Q: What is the target?

A: It is a replication protein A C-terminal domain-containing protein from Salicola phage SCTP-2, possibly just one domain of it.

Q: Here is the target sequence: MTNETTQTQTQTVTATRRGRPLSTKGRKARNAVLRILNSEQGTQGVTAKDIARQGKMSATAVRNRLNALERAGKVVKVGVRKSDGKGRPQAVYVKA

And the starting minibinder: SMRELRRLKQMLRDLQRKIQRMGYSGKASTAEYPRAIRVFARLLRRYMRLKRELFGPEAASPGIDQ

This is the structural model for those sequences.
């Protein structure tokens, strides 16, 4: 059992806490999300399904990256739409 | 200027409500919907640029929901 406890005067500055480094899959999803958001298509709003289809990747991985970008203030959810006119409405994002 | 910033914020909030209403009412398939989103994106970029100019590059939050 090992406990390292260093009692220091911790700054109260709130730094943006970063989670675990992204895996290769996570980096691919982030790069695809940013690429599509920065494109002309992104100016009309995109859903996670749109990005996942174009990048040929998991919609879950894309949604995770969109959620992180939204928490960081880099994207804004502007509404919902059905990606192909069917199914559950999907959140629509634009770059902030 | 702070006046322009407040004006942009209000315009963004109003437009977001319109876009949300269109999405729920079935108008998302009309040309009006992507057009409204393009306007929103353009105003948002202007709003964020002005925020950075007024408050520095670390003003990251859109803040339009407040």
């Amino acid at each position: 059992m090992t406990n390292e406890t260093t009692q220091t005067q911790t700054q109260t500055v709130t730094a943006t806490r970063r989670g675990r480094p992204l895996s290769t899959k996570g980096r691919k999803a982030r790069n695809a999300v940013l690429r599509i958001l920065n494109s002309e298509q992104g100016t009309q709003g995109v859903t996670a399904k749109d990005i996942a289809r174009q990048g040929k990747m998991s919609a879950t991985a894309v949604r995770n990256r969109l959620n992180a970008l939204e928490r960081a203030g880099k994207v804004v959810k502007v509404g919902v739409r059905k990606s192909d006119g069917k199914g559950r409405p999907q959140a629509v994002y634009v770059k902030a | 200027s702070m006046r322009e910033l407040r004006r942009l914020k209000q315009m963004l909030r109003d437009l977001q409500r319109k876009i949300q209403r269109m999405g729920y009412s079935g108008k998302a398939s009309t040309a009006e919907y992507p057009r409204a989103i393009r306007v929103f994106a353009r105003l948002l970029r202007r709003y964020m640029r002005l925020k950075r100019e007024l408050f520095g590059p670390e003003a990251a939050s859109p803040g339009i929901d407040q």

Where do they meet?

A: The site centres on the target's valine-rich strands, including V76, V78, V80 and V94, with T43 and Q44 on a nearby helix. The binder faces it with two helices and adjoining loops. Every structure and binding outcome here is computed, and none is measured.

Q: Is L44→A with M48→F, in the binder's second helix, a predicted upgrade over the starting design?

A: No, it's a large downgrade, with no reliable pose. L44 rests against target V76 and A96, while M48 has no lasting contact. Alanine may leave a hollow, or phenylalanine may intrude, but their effects can't be separated.

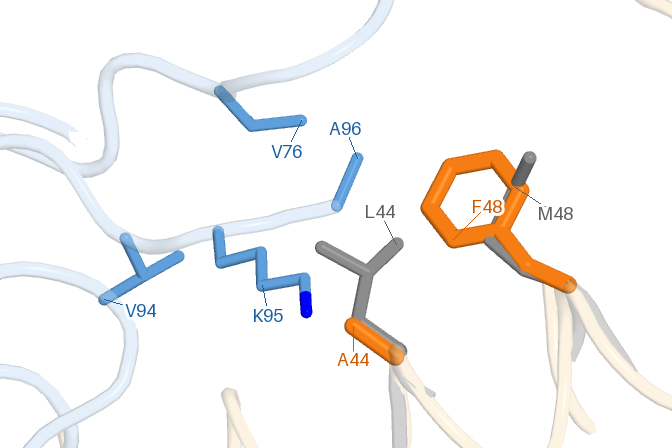
L44→A and M48→F, overlaid on the earlier pose near target V76, V94, K95 and A96, with old side chains gray, new ones orange and target residues blue. These views use one predicted model apiece and draw its polar contacts as dashes; some don't hold up in repeat predictions, and the text doesn't count them.

Q: Is the I19→A variant predicted to strengthen or weaken binding?

A: Predicted to strengthen it, so it becomes the running best. In the first helix, isoleucine only grazes target V78 and G79; alanine grazes these and V80. A smaller side chain may let the helix settle closer to the strand.

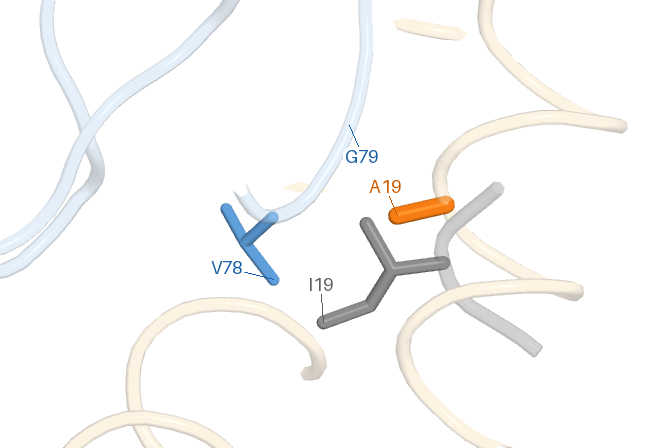
I19→A beside target V78 and G79.

Q: Do S25→A and A60→N leave predicted affinity intact?

A: It actually increases, and both carry forward. Position 25 makes no lasting contact either way, though alanine generally favors helices. In the loop, N60 now brushes target A72 and G73, and binder Q20 gains contact with target G79. Neither replacement can claim the gain alone.

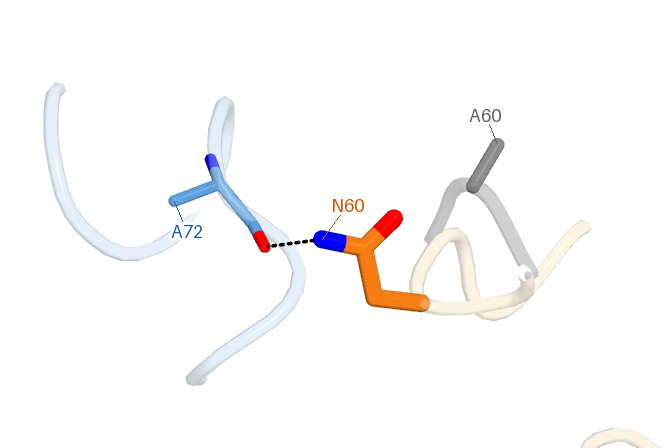
A60→N near target A72, with the old binder overlaid on the new pose.

Q: Are I37→V, A41→L and I64→L together an upgrade over the running best?

A: No, it's a sideways move in predicted binding, so they aren't kept. V37 holds isoleucine's contacts with target Q44 and V78. L41 presses against target T43 and V94, and L64 against V76, where their predecessors hardly reach. The extra packing brings no net benefit.

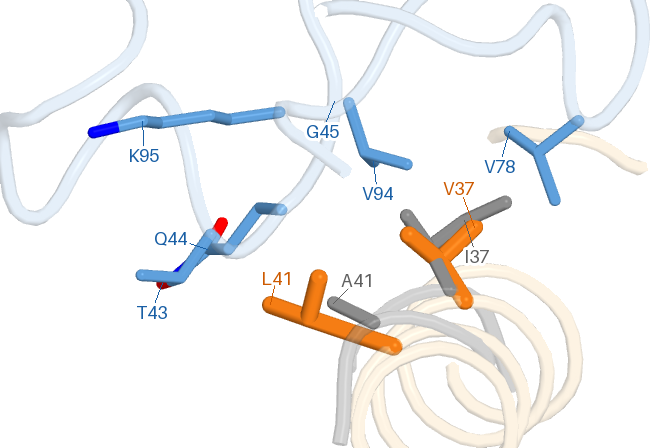
I37→V and A41→L near target T43, Q44, V78 and V94.

Q: Is the variant with P34→N, R38→H and F40→V predicted to strengthen or weaken binding?

A: Predicted to weaken it greatly, with no dependable pose. In the running best, P34 meets target Q44, R38 meets T43 and Q44, and F40 covers V76, V78 and V94. Valine may be too short to span that nonpolar patch, though the other replacements could contribute.

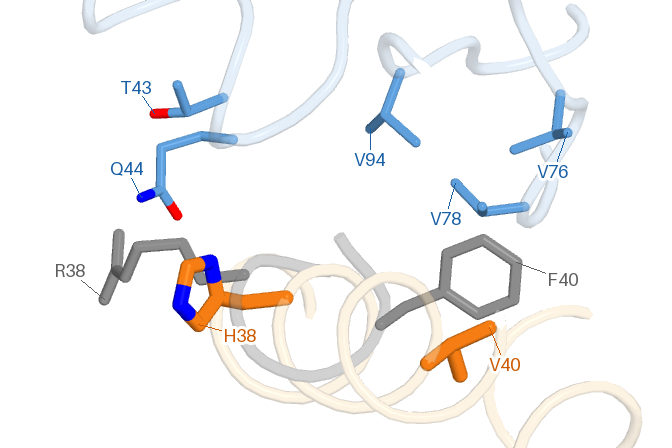
F40→V and R38→H near target T43, Q44, V76, V78 and V94.

Q: Does S61→K leave predicted affinity intact?

A: Yes, it's intact, and the running best stands. Neither side chain at this loop position stays in touch with the target. Neighboring binder P62 trades target V76 for A72, apparently at no cost.

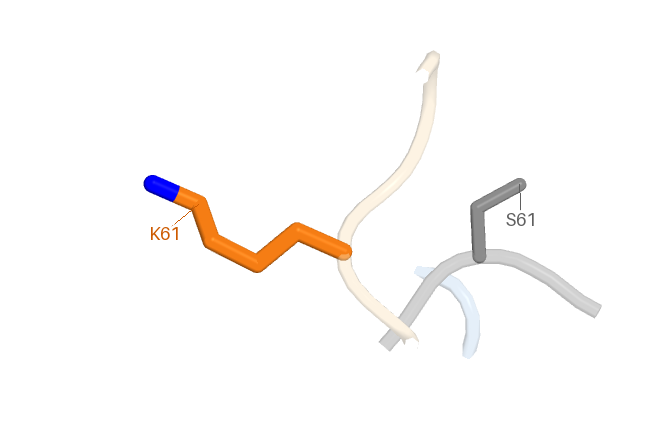
S61→K, with no target residue near enough to draw.

Q: Is F40→H a predicted upgrade over the running best?

A: No, it's a large downgrade, and no convincing pose remains. This lone replacement isolates the ring lying across target V76, V78 and V94. Histidine is aromatic too, but smaller and more polar, and the valines offer its nitrogens no side-chain hydrogen bonds. The patch seems to need a broad, mostly nonpolar ring.

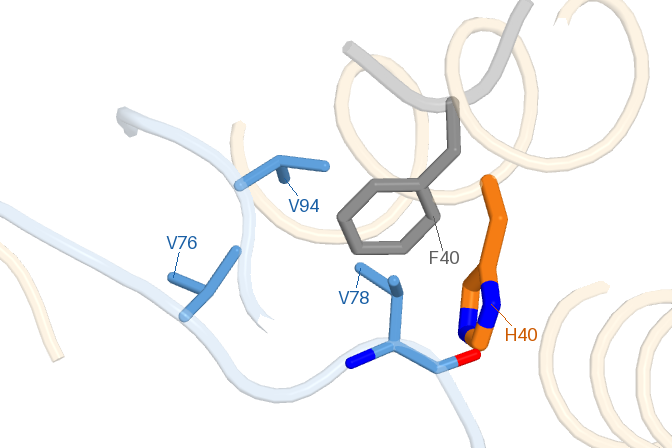
F40→H beside target V76, V78 and V94.

Q: Are Q20→Y, P34→H and I37→Q predicted to strengthen or weaken binding?

A: Predicted to weaken it sharply, leaving the pose uncertain. The original residues rest on the target: Q20 on G79, P34 on Q44, and I37 on Q44 and V78. A polar amide against V78 is a plausible problem, but so is the bulk of either new ring.

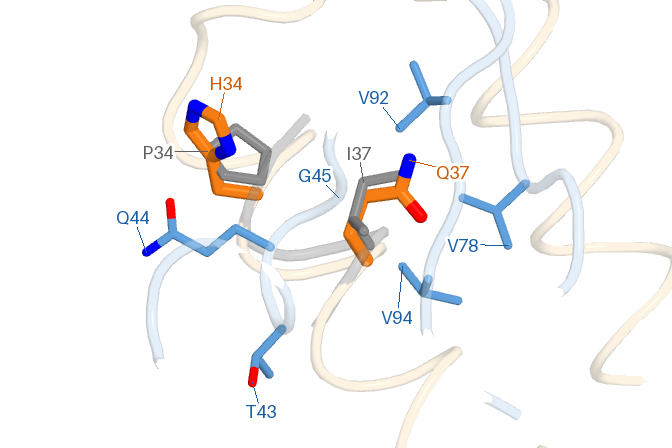
I37→Q and P34→H near target T43, Q44, V78 and V94.

Q: Do Q20→D and S61→K leave predicted affinity intact?

A: No, it drops. Q20 lies against target G79, whereas the shorter aspartate only skims V78, G79 and V80. K61 again makes no lasting contact, and binder P62 shifts as before. Binder A19 and M48 gain contact with target V78 and A96, respectively, without rescuing the variant. Since S61→K alone is neutral, aspartate is the likely cause, perhaps by placing charge beside a nonpolar strand.

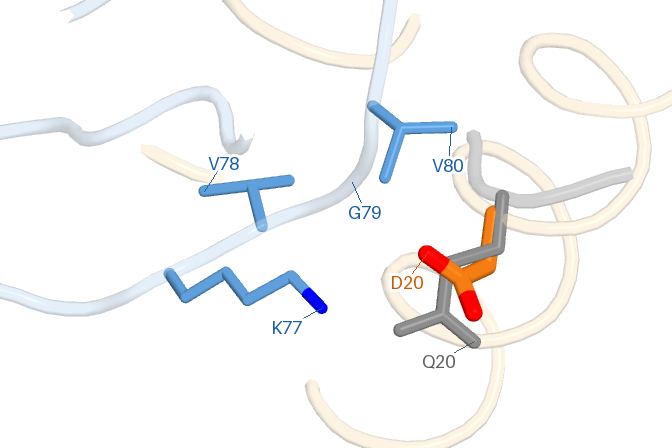
Q20→D beside target K77, V78, G79 and V80.

Q: Is the combination of Q16→R, Y33→E and N60→A a predicted upgrade?

A: No, it's a sideways move, and isn't retained. R16 still meets target V78 but loses glutamine's hydrogen bond to the K77 backbone. E33 exchanges tyrosine's hydrogen bond to the target V80 backbone for a salt bridge with R81, and A60 loses its light touch on A72 and G73. Binder Y24 gains a backbone hydrogen bond to target K82, and M48 reaches target A96. Gains and losses may cancel.

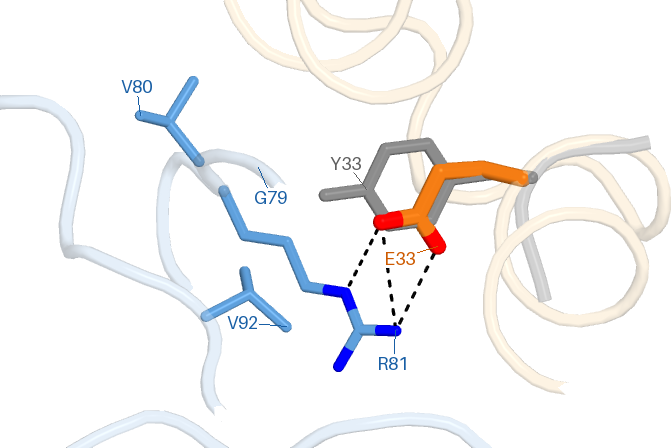
Y33→E near target G79, V80, R81 and V92.

Q: Is the A19→S variant predicted to strengthen or weaken binding?

A: Predicted to weaken it. Both residues graze target V78, G79 and V80, so the contacts don't explain the loss. Serine's hydroxyl may be poorly satisfied here, and serine is less favorable in helices. With the isoleucine result, this suggests a preference for something small and nonpolar.

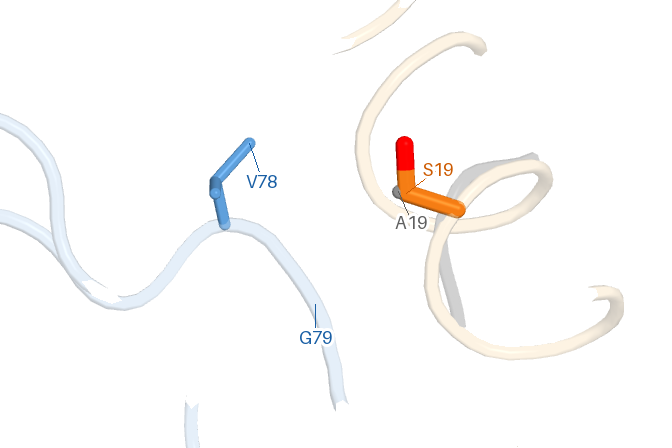
A19→S beside target V78 and G79.

Q: Does R38→K leave predicted affinity intact?

A: Yes, it's intact, so arginine stays. Lysine keeps the positive charge and the contact with target Q44 but gives up T43, which appears dispensable for this position.

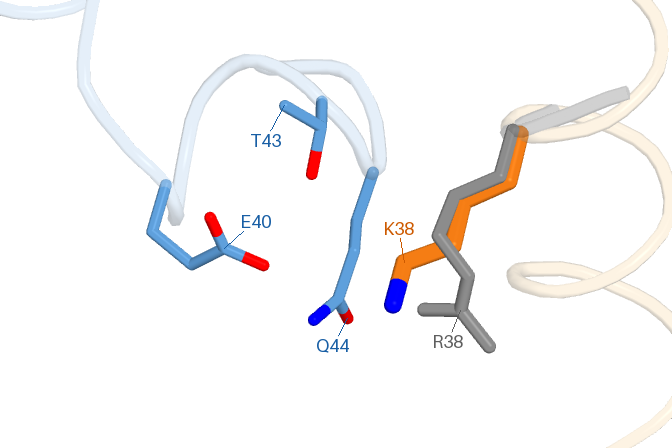
R38→K near target E40, T43 and Q44.

Q: Is F40→Y with A41→S a predicted upgrade over the running best?

A: No, it's a sideways move, and neither is kept. Tyrosine covers target V76, V78 and V94 just as phenylalanine does, probably because it preserves the six-carbon ring that histidine lacks. S41 brushes target T43 as well as the V94 that alanine skims.

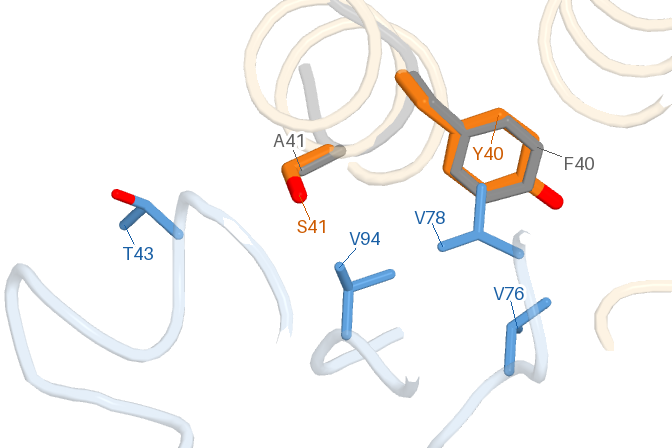
F40→Y and A41→S near target T43, V76, V78 and V94.

Q: Are Q16→L, A28→L and L44→F predicted to strengthen or weaken binding?

A: Predicted to weaken it severely, with no trustworthy pose. Leucine can't reproduce Q16's hydrogen bond to the target K77 backbone, though the Q16→R variant manages without it. Added bulk may crowd target R81, where A28 sits, or V76 and A96, where L44 sits. The cause remains unresolved.

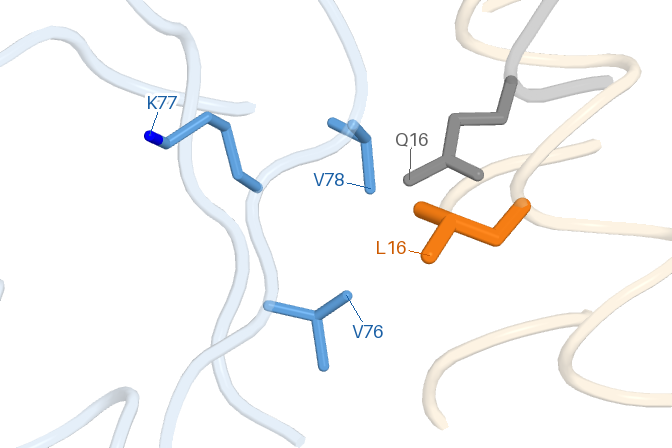
Q16→L beside target V76, K77 and V78.

Q: Do P34→Q, I37→V and G63→D leave predicted affinity intact?

A: It actually increases, making this the running best. Q34 loses proline's contact with target Q44, V37 keeps both Q44 and V78, and loop position 63 has no lasting contact either way. Binder A19 now sits firmly against target V78. Removing proline may help the second helix, but no replacement is isolated, and the contacts explain little.

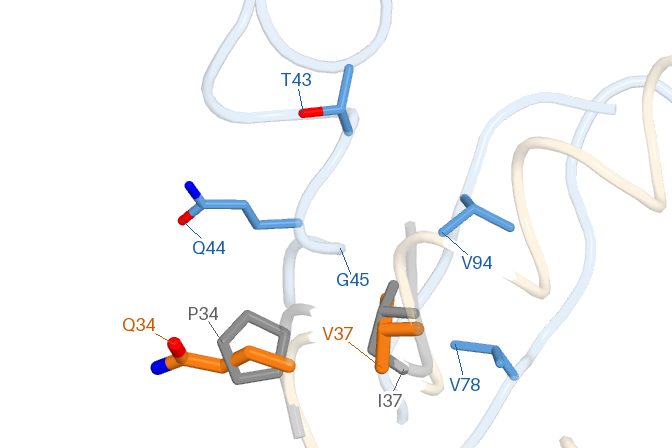
I37→V and P34→Q near target T43, Q44, V78 and V94.

Q: Is R38→T a predicted upgrade over the running best?

A: No, it's a sideways move, and isn't adopted. Arginine now only grazes target T43, and threonine lightly touches T43 and Q44. Neither length nor positive charge seems necessary here.

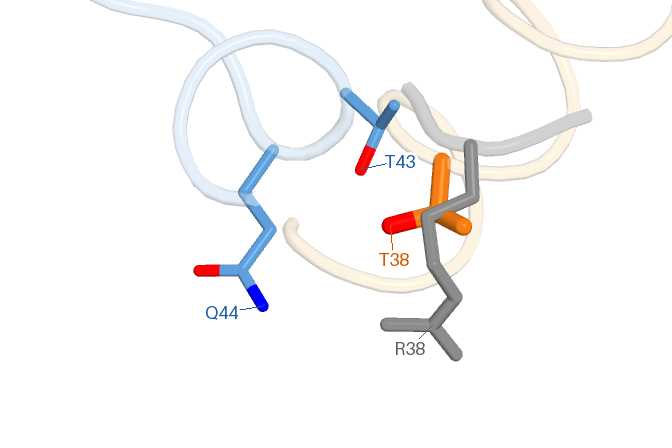
R38→T beside target T43 and Q44.

Q: Is the R38→Q variant predicted to strengthen or weaken binding?

A: Neither; predicted binding stays about the same, and R38 remains. Where arginine just skims target T43, glutamine lies against Q44 and hydrogen-bonds to it. That bond may merely replace one with water.

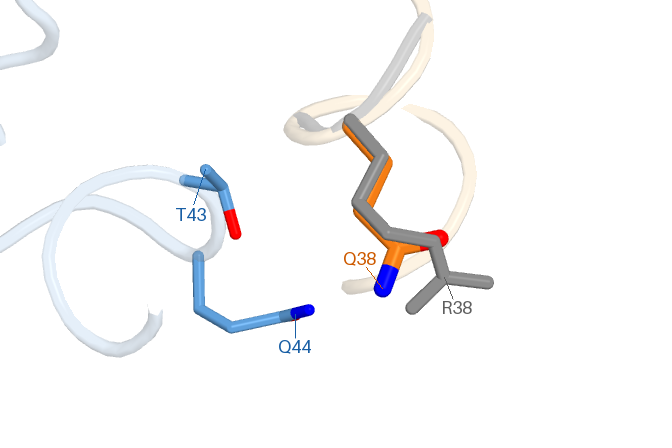
R38→Q beside target T43 and Q44.

Q: Which design is best overall?

A: The one carrying I19→A, S25→A, P34→Q, I37→V, A60→N and G63→D. Its predicted binding is far better than the starting design's, and its interface is confidently modelled.

Its sequence is: SMRELRRLKQMLRDLQRKAQRMGYAGKASTAEYQRAVRVFARLLRRYMRLKRELFGPEANSPDIDQ

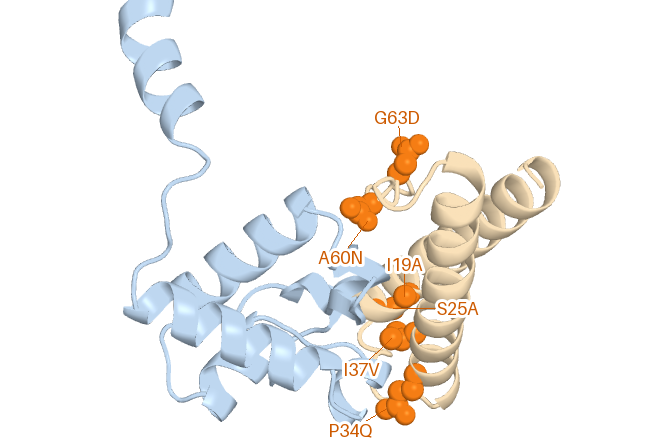
The final complex, with the target pale blue, the binder pale orange and side chains that differ from the start as orange spheres.

Q: What does this target want from a binder?

A: The predictions favor nonpolar cover for its valines. Binder position 40 needs a broad ring over target V76, V78 and V94: phenylalanine, or apparently tyrosine. Beside it, valine or isoleucine at 37 meets target V78, and L44 meets V76 and A96, although position 44 is never varied alone. Position 19 does best with alanine, and 20 with glutamine against target G79.

Around that core, binder Q16, Y24 and Y33 hydrogen-bond to the target backbone at K77, K82 and V80, respectively, though the bonds from 16 and 33 appear replaceable. Binder A28 rests on target R81, and P62 on G73 and V76. Position 38 accepts several polar side chains, and 61 tolerates lysine.

The predictions argue against histidine at 40, isoleucine or serine at 19, and probably aspartate at 20. Replacing several packed residues at once is risky, and an extra contact or hydrogen bond need not improve predicted binding.